# A nanobody interface with a Hafnia antiterminator Q family protein

## The starting design

The starting design was a 115-residue nanobody (VHH) that sat against several helices and a loop of its target, an antiterminator Q family protein from Hafnia.

Target sequence: MRDIQKVLDMWGAWVASDSNGVDWPRVAAGFKGITPPPRKSRQQCCDDDGIAIDTAVGRLKNHNYDSYELLILYYVLRVPFRKIGKMKHCSDTHICKRIQAAEGFIDGCLAMAGITLELDC

Starting nanobody: QVQLVESGGGLVQAGGSLRLSCAASGFSFDPYDVAWYRQAPGKEREWVAAILLTLGITKYADSVKGRFTISRDNAKNTVYLQMNSLKPEDTAVYYCYVASYRPYWGQGTQVTVSA

Predicted structure:
Amino acid sequence: MRDIQKVLDMWGAWVASDSNGVDWPRVAAGFKGITPPPRKSRQQCCDDDGIAIDTAVGRLKNHNYDSYELLILYYVLRVPFRKIGKMKHCSDTHICKRIQAAEGFIDGCLAMAGITLELDC
Amino acid sequence: QVQLVESGGGLVQAGGSLRLSCAASGFSFDPYDVAWYRQAPGKEREWVAAILLTLGITKYADSVKGRFTISRDNAKNTVYLQMNSLKPEDTAVYYCYVASYRPYWGQGTQVTVSA
């Protein structure tokens, strides 16, 4: 049984560890003025796991960009649900449910591809 | 028809530089993560560098960080690996990899670094 929240937290830390050179306004307007927290307190996945998880996140980006943006805000940038709700003019409960749906999408992608992660152990 | 063609490998002295290219035909790199892997004789294939779809982040194995730079030119549908300060330990066949659930591998290009 996979803990998708742990998977995405470790992927988020892995992405954040090399995001210092990202031009946030050029990448996405929704990320303007937000930088990831220091990654020293976060456990990262290994590089092979990171690439596998990022492939699933890329599928989500193509399928539903808004859900992809929520994963970036919450798991890479560690923006709390309440603050995301203010940014999106939605309740924190609504944001939480949208993120849970995105988590299910990623979990489904990994399951369909038969992917076993190092962190699954 | 999807094809990945690596080029730019060869023989170089330690401390030298090479630029590997991976050109794609039959699809666009734009919507995919792209990575470089390498395999030295008698060793398992190992990850070297990646350029991610997520935020355009570049990632590097610790053994190459600071020496190698991955980049993408979507206009030429090509991904590059600039390899500087090469060491004999970098000797391997280098493979281009497009990360999808039906992954695509290039045929590889040989890099040999002499002492």

Residues are numbered sequentially along each chain, without an antibody numbering scheme. All structures and binding outcomes here were computed, and none was measured.

CDR2 supplied most of the contacts, reaching from the target's Trp11 and Trp14 to Val27 and across to Asp54 and Gly58. Framework Trp47 lay against target Asp47 and Ile51, CDR1 Asp33 sat near target Asp54, and CDR3 Tyr101 rested by target Thr55, Arg59 and Ala113. A script chose the mutations, applying each round to the best design so far.

## CDR2 and CDR3 along the target helices

Round 1 tested Leu52→Tyr in CDR2, where the leucine lay against target Trp14 and Asp54. The resulting nanobody was predicted to be a far looser binder than the start, and it could not be placed reliably on the target. The aromatic ring was probably too bulky for this space.

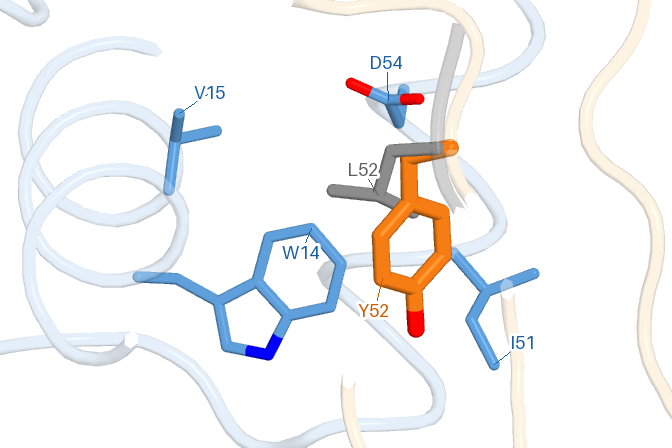
Leu52→Tyr beside target Trp14, Val15, Ile51 and Asp54, with the old side chain gray, the new one orange and target residues blue. The close-ups each come from a single predicted structure, whose polar contacts are dashed; some don't hold up in repeat predictions, and the text doesn't count them.

Round 2 assessed Ser100→Tyr in CDR3, replacing a serine that only grazed target Thr55. The variant was predicted to bind about as strongly as the start and was not kept. Tyr100 made a backbone hydrogen bond with target Arg59, but neighboring Tyr101 lost contact with target Thr55 and Ala113, so the changes may have canceled out.

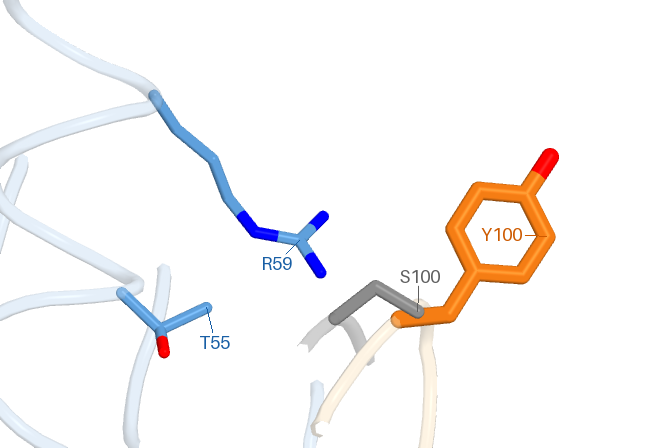
Ser100→Tyr with target Thr55 and Arg59.

Round 3 combined Leu53→Tyr/Ser100→Phe. The leucine had rested on target Gly58, and the serine had brushed Thr55. All told, the variant was predicted to bind more strongly, and both mutations were carried forward. Tyr53 kept the Gly58 contact and reached target Lys61 and Asn62, hydrogen bonding with both, while Phe100 remained peripheral. A helical glycine leaves room for a flat ring, which may have helped, but neither mutation was tested alone.

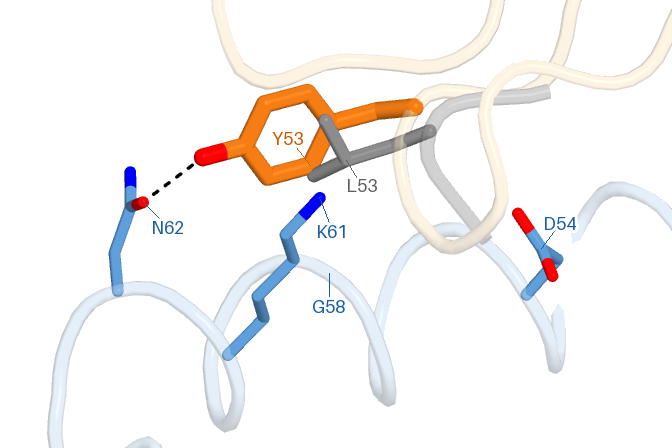
Leu53→Tyr with target Asp54, Gly58, Lys61 and Asn62.

Round 4 introduced Tyr101→Leu, at a position that by then only skimmed target Ala113. The mutation roughly preserved predicted binding and was not adopted. Leucine made the same marginal contact, suggesting that the ring was contributing little.

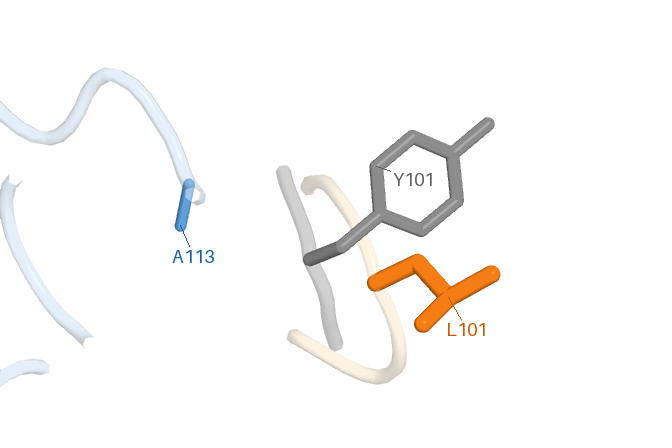
Tyr101→Leu near target Ala113.

## The CDR2 contact surface and neighboring loops

Round 5 paired Leu52→Lys/Ala99→Asn, changing the leucine against target Trp14 and Asp54 and an alanine at the fringe of target Thr55. Relative to the best design so far, the pair made a much poorer predicted binder, with no dependable bound arrangement. Burying a charge in place of leucine could have been costly even near an aspartate, although Asn99 may also have mattered.

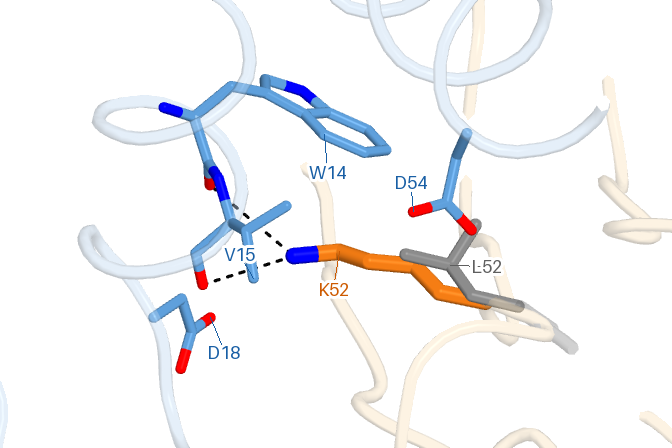
Leu52→Lys with target Trp14, Val15, Asp18 and Asp54.

Round 6 tried Tyr32→Gln/Lys59→Ser. The nanobody's Tyr32 had leaned on target Arg59, while its Lys59 lay along target Trp14, hydrogen bonded to that residue's backbone and to Ser17, and formed a salt bridge with Asp18. The variant was predicted to be far looser, and its position on the target was uncertain. Serine has neither lysine's reach nor its charge, but the effect could not be separated from losing the tyrosine.

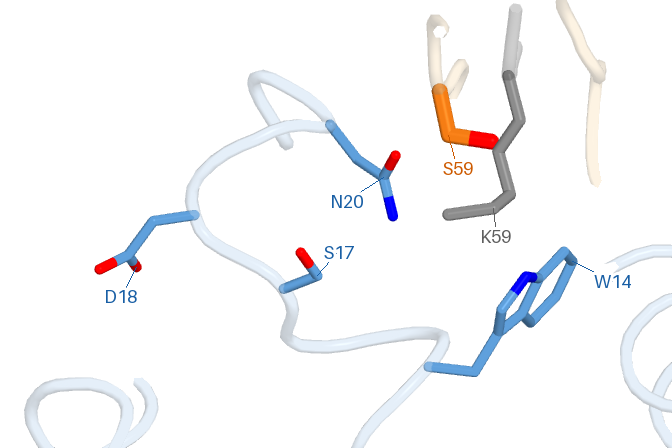
Lys59→Ser with target Trp14, Ser17, Asp18 and Asn20.

Round 7 evaluated Leu52→Ile, again next to target Trp14 and Asp54. The result was about as tight a predicted binder as the best design so far, so leucine stayed. Isoleucine retained both contacts, with small shifts in nearby backbone hydrogen bonds. The site apparently accepted another aliphatic side chain of the same size.

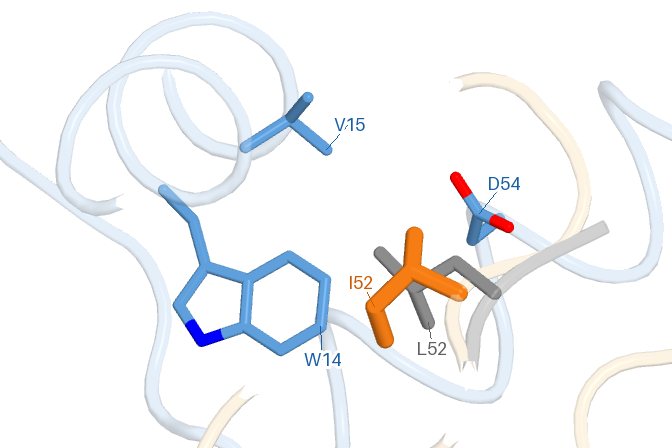
Leu52→Ile with target Trp14, Val15 and Asp54.

Round 8 examined Thr54→Val. This nanobody threonine hydrogen bonded to target Asp54, nestled against Val57 and Tyr68, and made backbone hydrogen bonds with Lys61 and Tyr68. The variant was predicted to bind much less strongly, and no convincing complex emerged. Valine has nearly the same shape but a methyl in place of the hydroxyl, so the hydrogen bond to the aspartate was probably central.

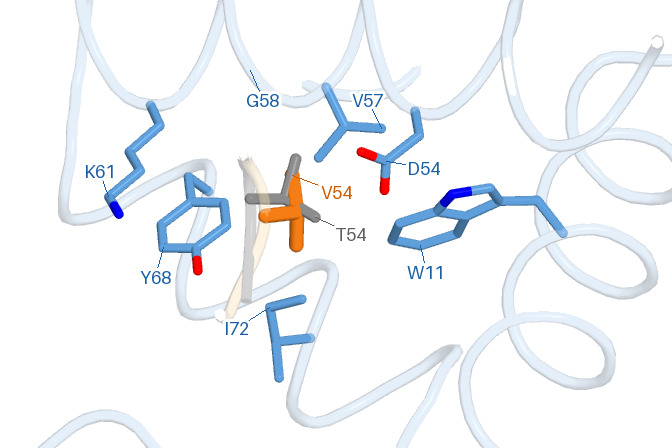
Thr54→Val among target Trp11, Asp54, Val57, Lys61 and Tyr68.

## CDR1 and CDR2 around target Asp54 and Arg59

Round 9 made Pro31→Gly in CDR1, where the proline had only fleeting contact with target Asn62. Overall, the variant was predicted to bind more strongly, and it became the best design so far. Gly31 formed a backbone hydrogen bond with target Arg59, although framework Tyr37 lost its packing against target Asp48. Removing the rigid proline ring may have let the loop settle closer to the helix.

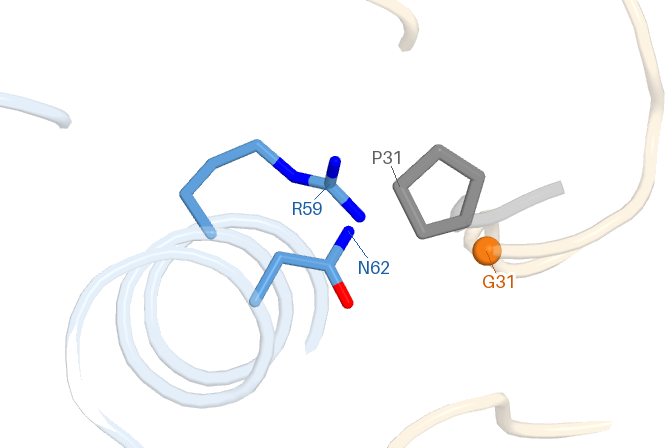
Pro31→Gly near target Arg59 and Asn62.

Round 10 brought together Thr54→Arg/Tyr101→Trp, replacing the threonine bonded to target Asp54 and the tyrosine at the edge of Ala113. The mutations greatly loosened predicted binding and left no well-defined placement. Arginine can pair with aspartate but was plausibly too long for the threonine's niche. The tryptophan's share of the loss was unknown.

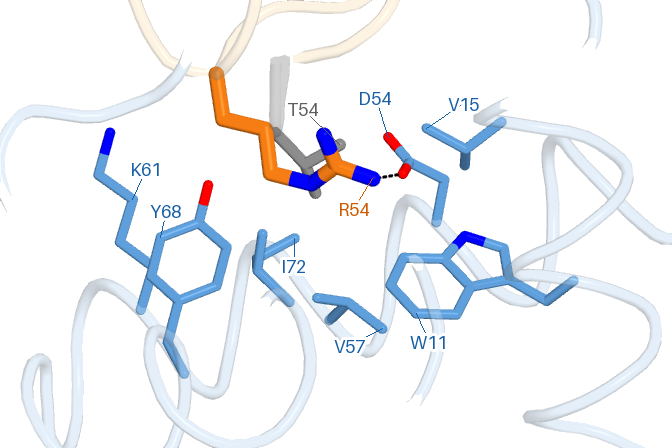
Thr54→Arg among target Trp11, Asp54, Val57, Tyr68 and Ile72.

Round 11 tested Ile57→Phe in CDR2, where the isoleucine touched target Val15 and Asp18. This gave a roughly equivalent predicted binder and was not retained. The ring kept Val15 and reached target Val22, Trp24 and Val27, but the nanobody's Leu55 lost Val27 and its Lys59 lost packing against Asp18. The larger residue seemed mainly to redistribute contact.

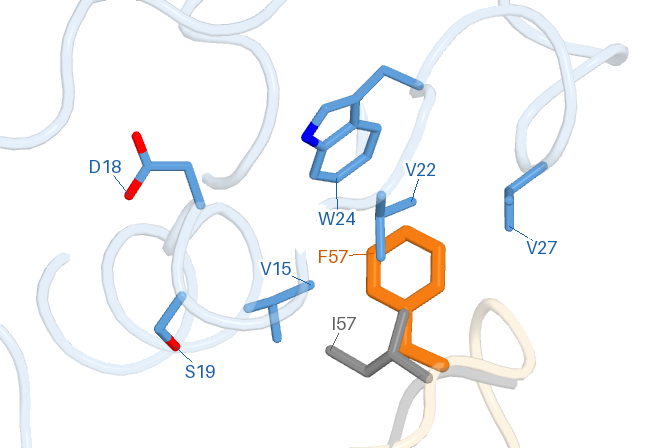
Ile57→Phe with target Val15, Asp18, Val22, Trp24 and Val27.

Round 12 combined Tyr32→Leu/Asp33→Ile. The tyrosine had lain against target Arg59 and hydrogen bonded to it, and the aspartate sat close to the like-charged target Asp54. The variant was predicted to be much looser than the best design so far. Ile33 met target Ile51 and Thr55, but Leu32 made no lasting contact, and the bond from Gly31 to target Arg59 disappeared. Losing the tyrosine, or fitting a β-branched residue beside it, may have outweighed any relief of repulsion.

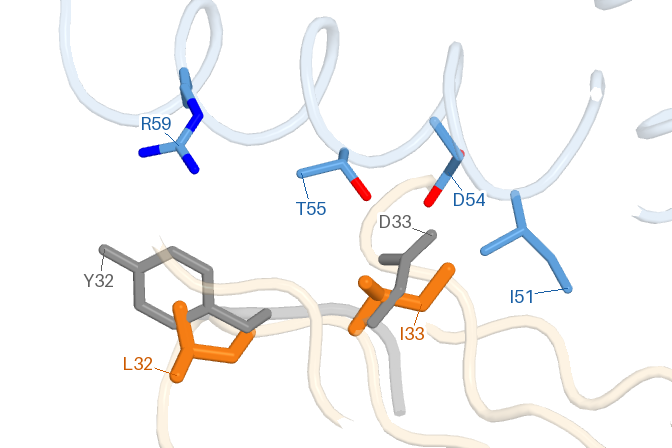
Tyr32→Leu/Asp33→Ile with target Ile51, Asp54, Thr55 and Arg59.

## The target's Trp14–Val27 stretch and the adjoining helix

Round 13 evaluated Lys59→Thr, changing only the lysine that engaged target Trp14, Ser17 and Asp18. The resulting nanobody was a looser predicted binder. Threonine still touched Asp18, but the hydrogen bonds, salt bridge and Trp14 contact were gone. This suggested that the site favored a long, positively charged side chain.

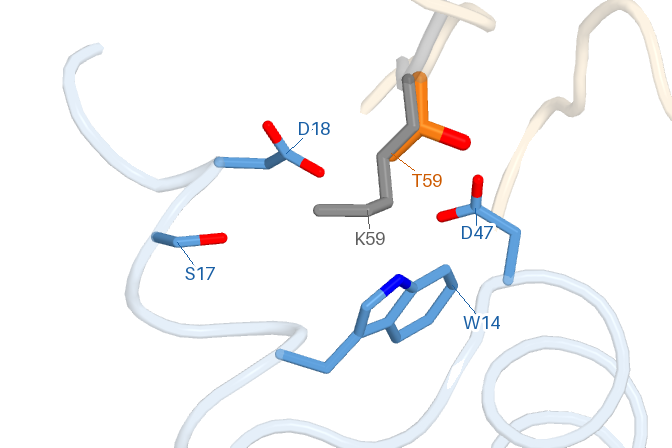
Lys59→Thr with target Trp14, Ser17, Asp18 and Asp47.

Round 14 assessed Leu55→Pro/Lys59→Pro. Alongside that same lysine, it replaced a leucine surrounded by target Val15, Val22, Trp24, Val27 and Ile72. The variant was predicted to bind far less strongly and could not be reliably positioned. The prolines removed both a hydrophobic anchor and a charged one and may have distorted CDR2, though their separate effects were unresolved.

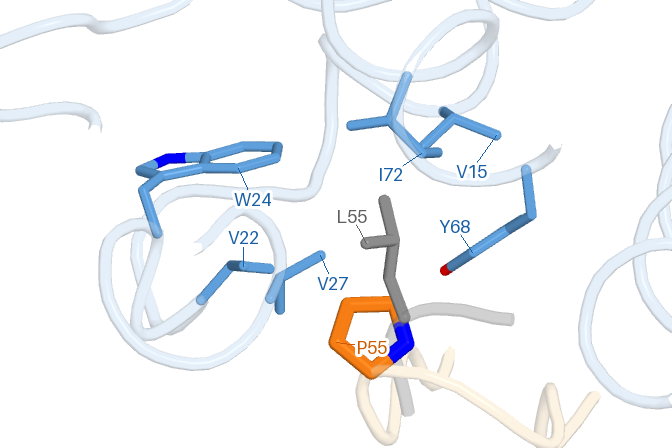
Leu55→Pro, laid onto the earlier design's pose, with target Val15, Val22, Trp24, Val27 and Ile72.

Round 15 tried Asp33→Leu, removing the acidic side chain that faced target Asp54. Taken as a whole, the variant was predicted to bind more strongly, and it was carried forward. Leu33 rested against target Ile51 and Asp54, and Tyr53 gained contacts with target Asp54 and Thr55. Trading charge repulsion for hydrophobic contact probably helped, even though the Gly31 bond and Tyr32 packing at target Arg59 were lost. Those losses also cautioned against explaining round 12 by Arg59 contacts alone.

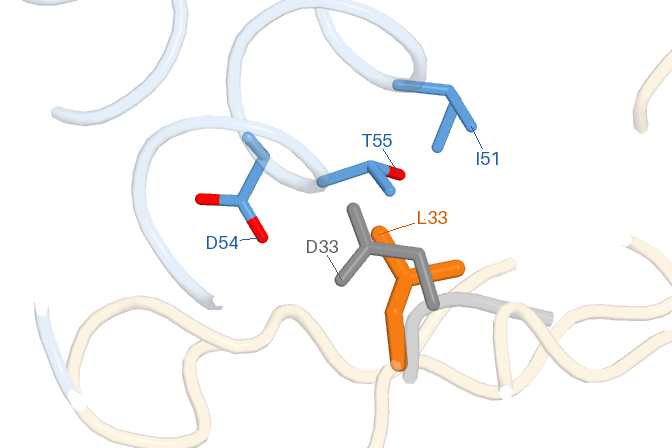
Asp33→Leu with target Ile51, Asp54 and Thr55.

Round 16 introduced Leu33→Pro/Leu52→Arg. Both leucines touched target Asp54, with Leu33 also meeting Ile51 and Leu52 meeting Trp14. The pair sharply loosened predicted binding, and no trustworthy complex was obtained. Arginine may have crowded the site and proline may have strained the backbone, but neither was isolated.

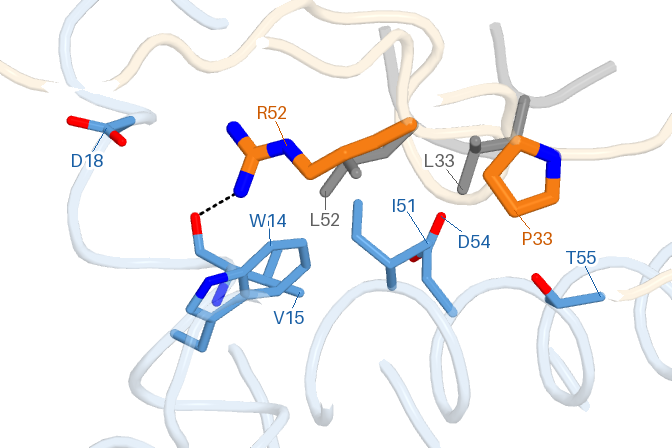
Leu33→Pro/Leu52→Arg with target Trp14, Val15, Asp18, Ile51, Asp54 and Thr55.

## The final interface

The best design overall came from round 15 and carried Pro31→Gly/Asp33→Leu/Leu53→Tyr/Ser100→Phe. It was predicted to bind far more strongly than the start, with a confidently modelled interface. In that model, framework Lys65 supplied the salt bridge to target Asp18, and Phe100 made a backbone hydrogen bond with target Arg59.

Final nanobody: QVQLVESGGGLVQAGGSLRLSCAASGFSFDGYLVAWYRQAPGKEREWVAAILYTLGITKYADSVKGRFTISRDNAKNTVYLQMNSLKPEDTAVYYCYVAFYRPYWGQGTQVTVSA

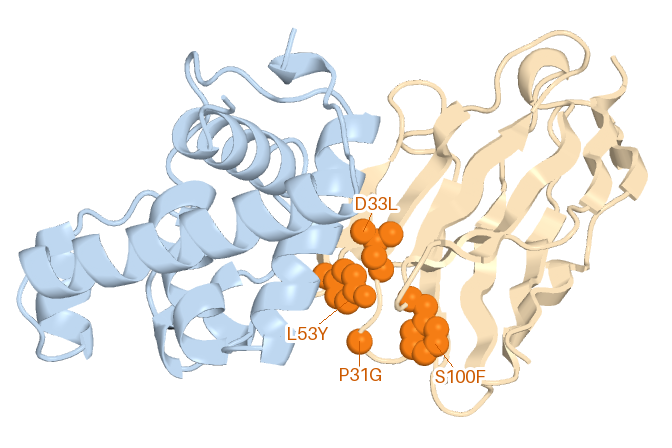
The final complex, with the target pale blue, the nanobody pale orange and side chains that differ from the start shown as orange spheres.

## What the target wants from a binder

The predictions favored an interface carried by CDR2. On the nanobody, that meant leucine or isoleucine at 52 against target Trp14, a small hydroxyl-bearing threonine at 54 bonded to target Asp54, and a long lysine at 59 reaching target Trp14 and Ser17. Hydrophobic residues at 55 and 57 covered the patch around target Trp24, while Trp47 covered target Ile51. Tyrosine at 53 lay over target Gly58, though it was favored only in combination with Phe100.

In CDR1, the predictions preferred glycine to proline at 31 and leucine to aspartate at 33. Both variants that replaced Tyr32 fared poorly, each with another mutation present. The single substitutions tried at 57, 100 and 101 made little difference.

The models argued against an acid facing target Asp54, an aromatic ring at 52, losing the hydroxyl at 54 and shortening Lys59. On the weaker evidence of paired mutations, they also disfavored long basic residues at 52 or 54 and prolines at 33, 55 or 59.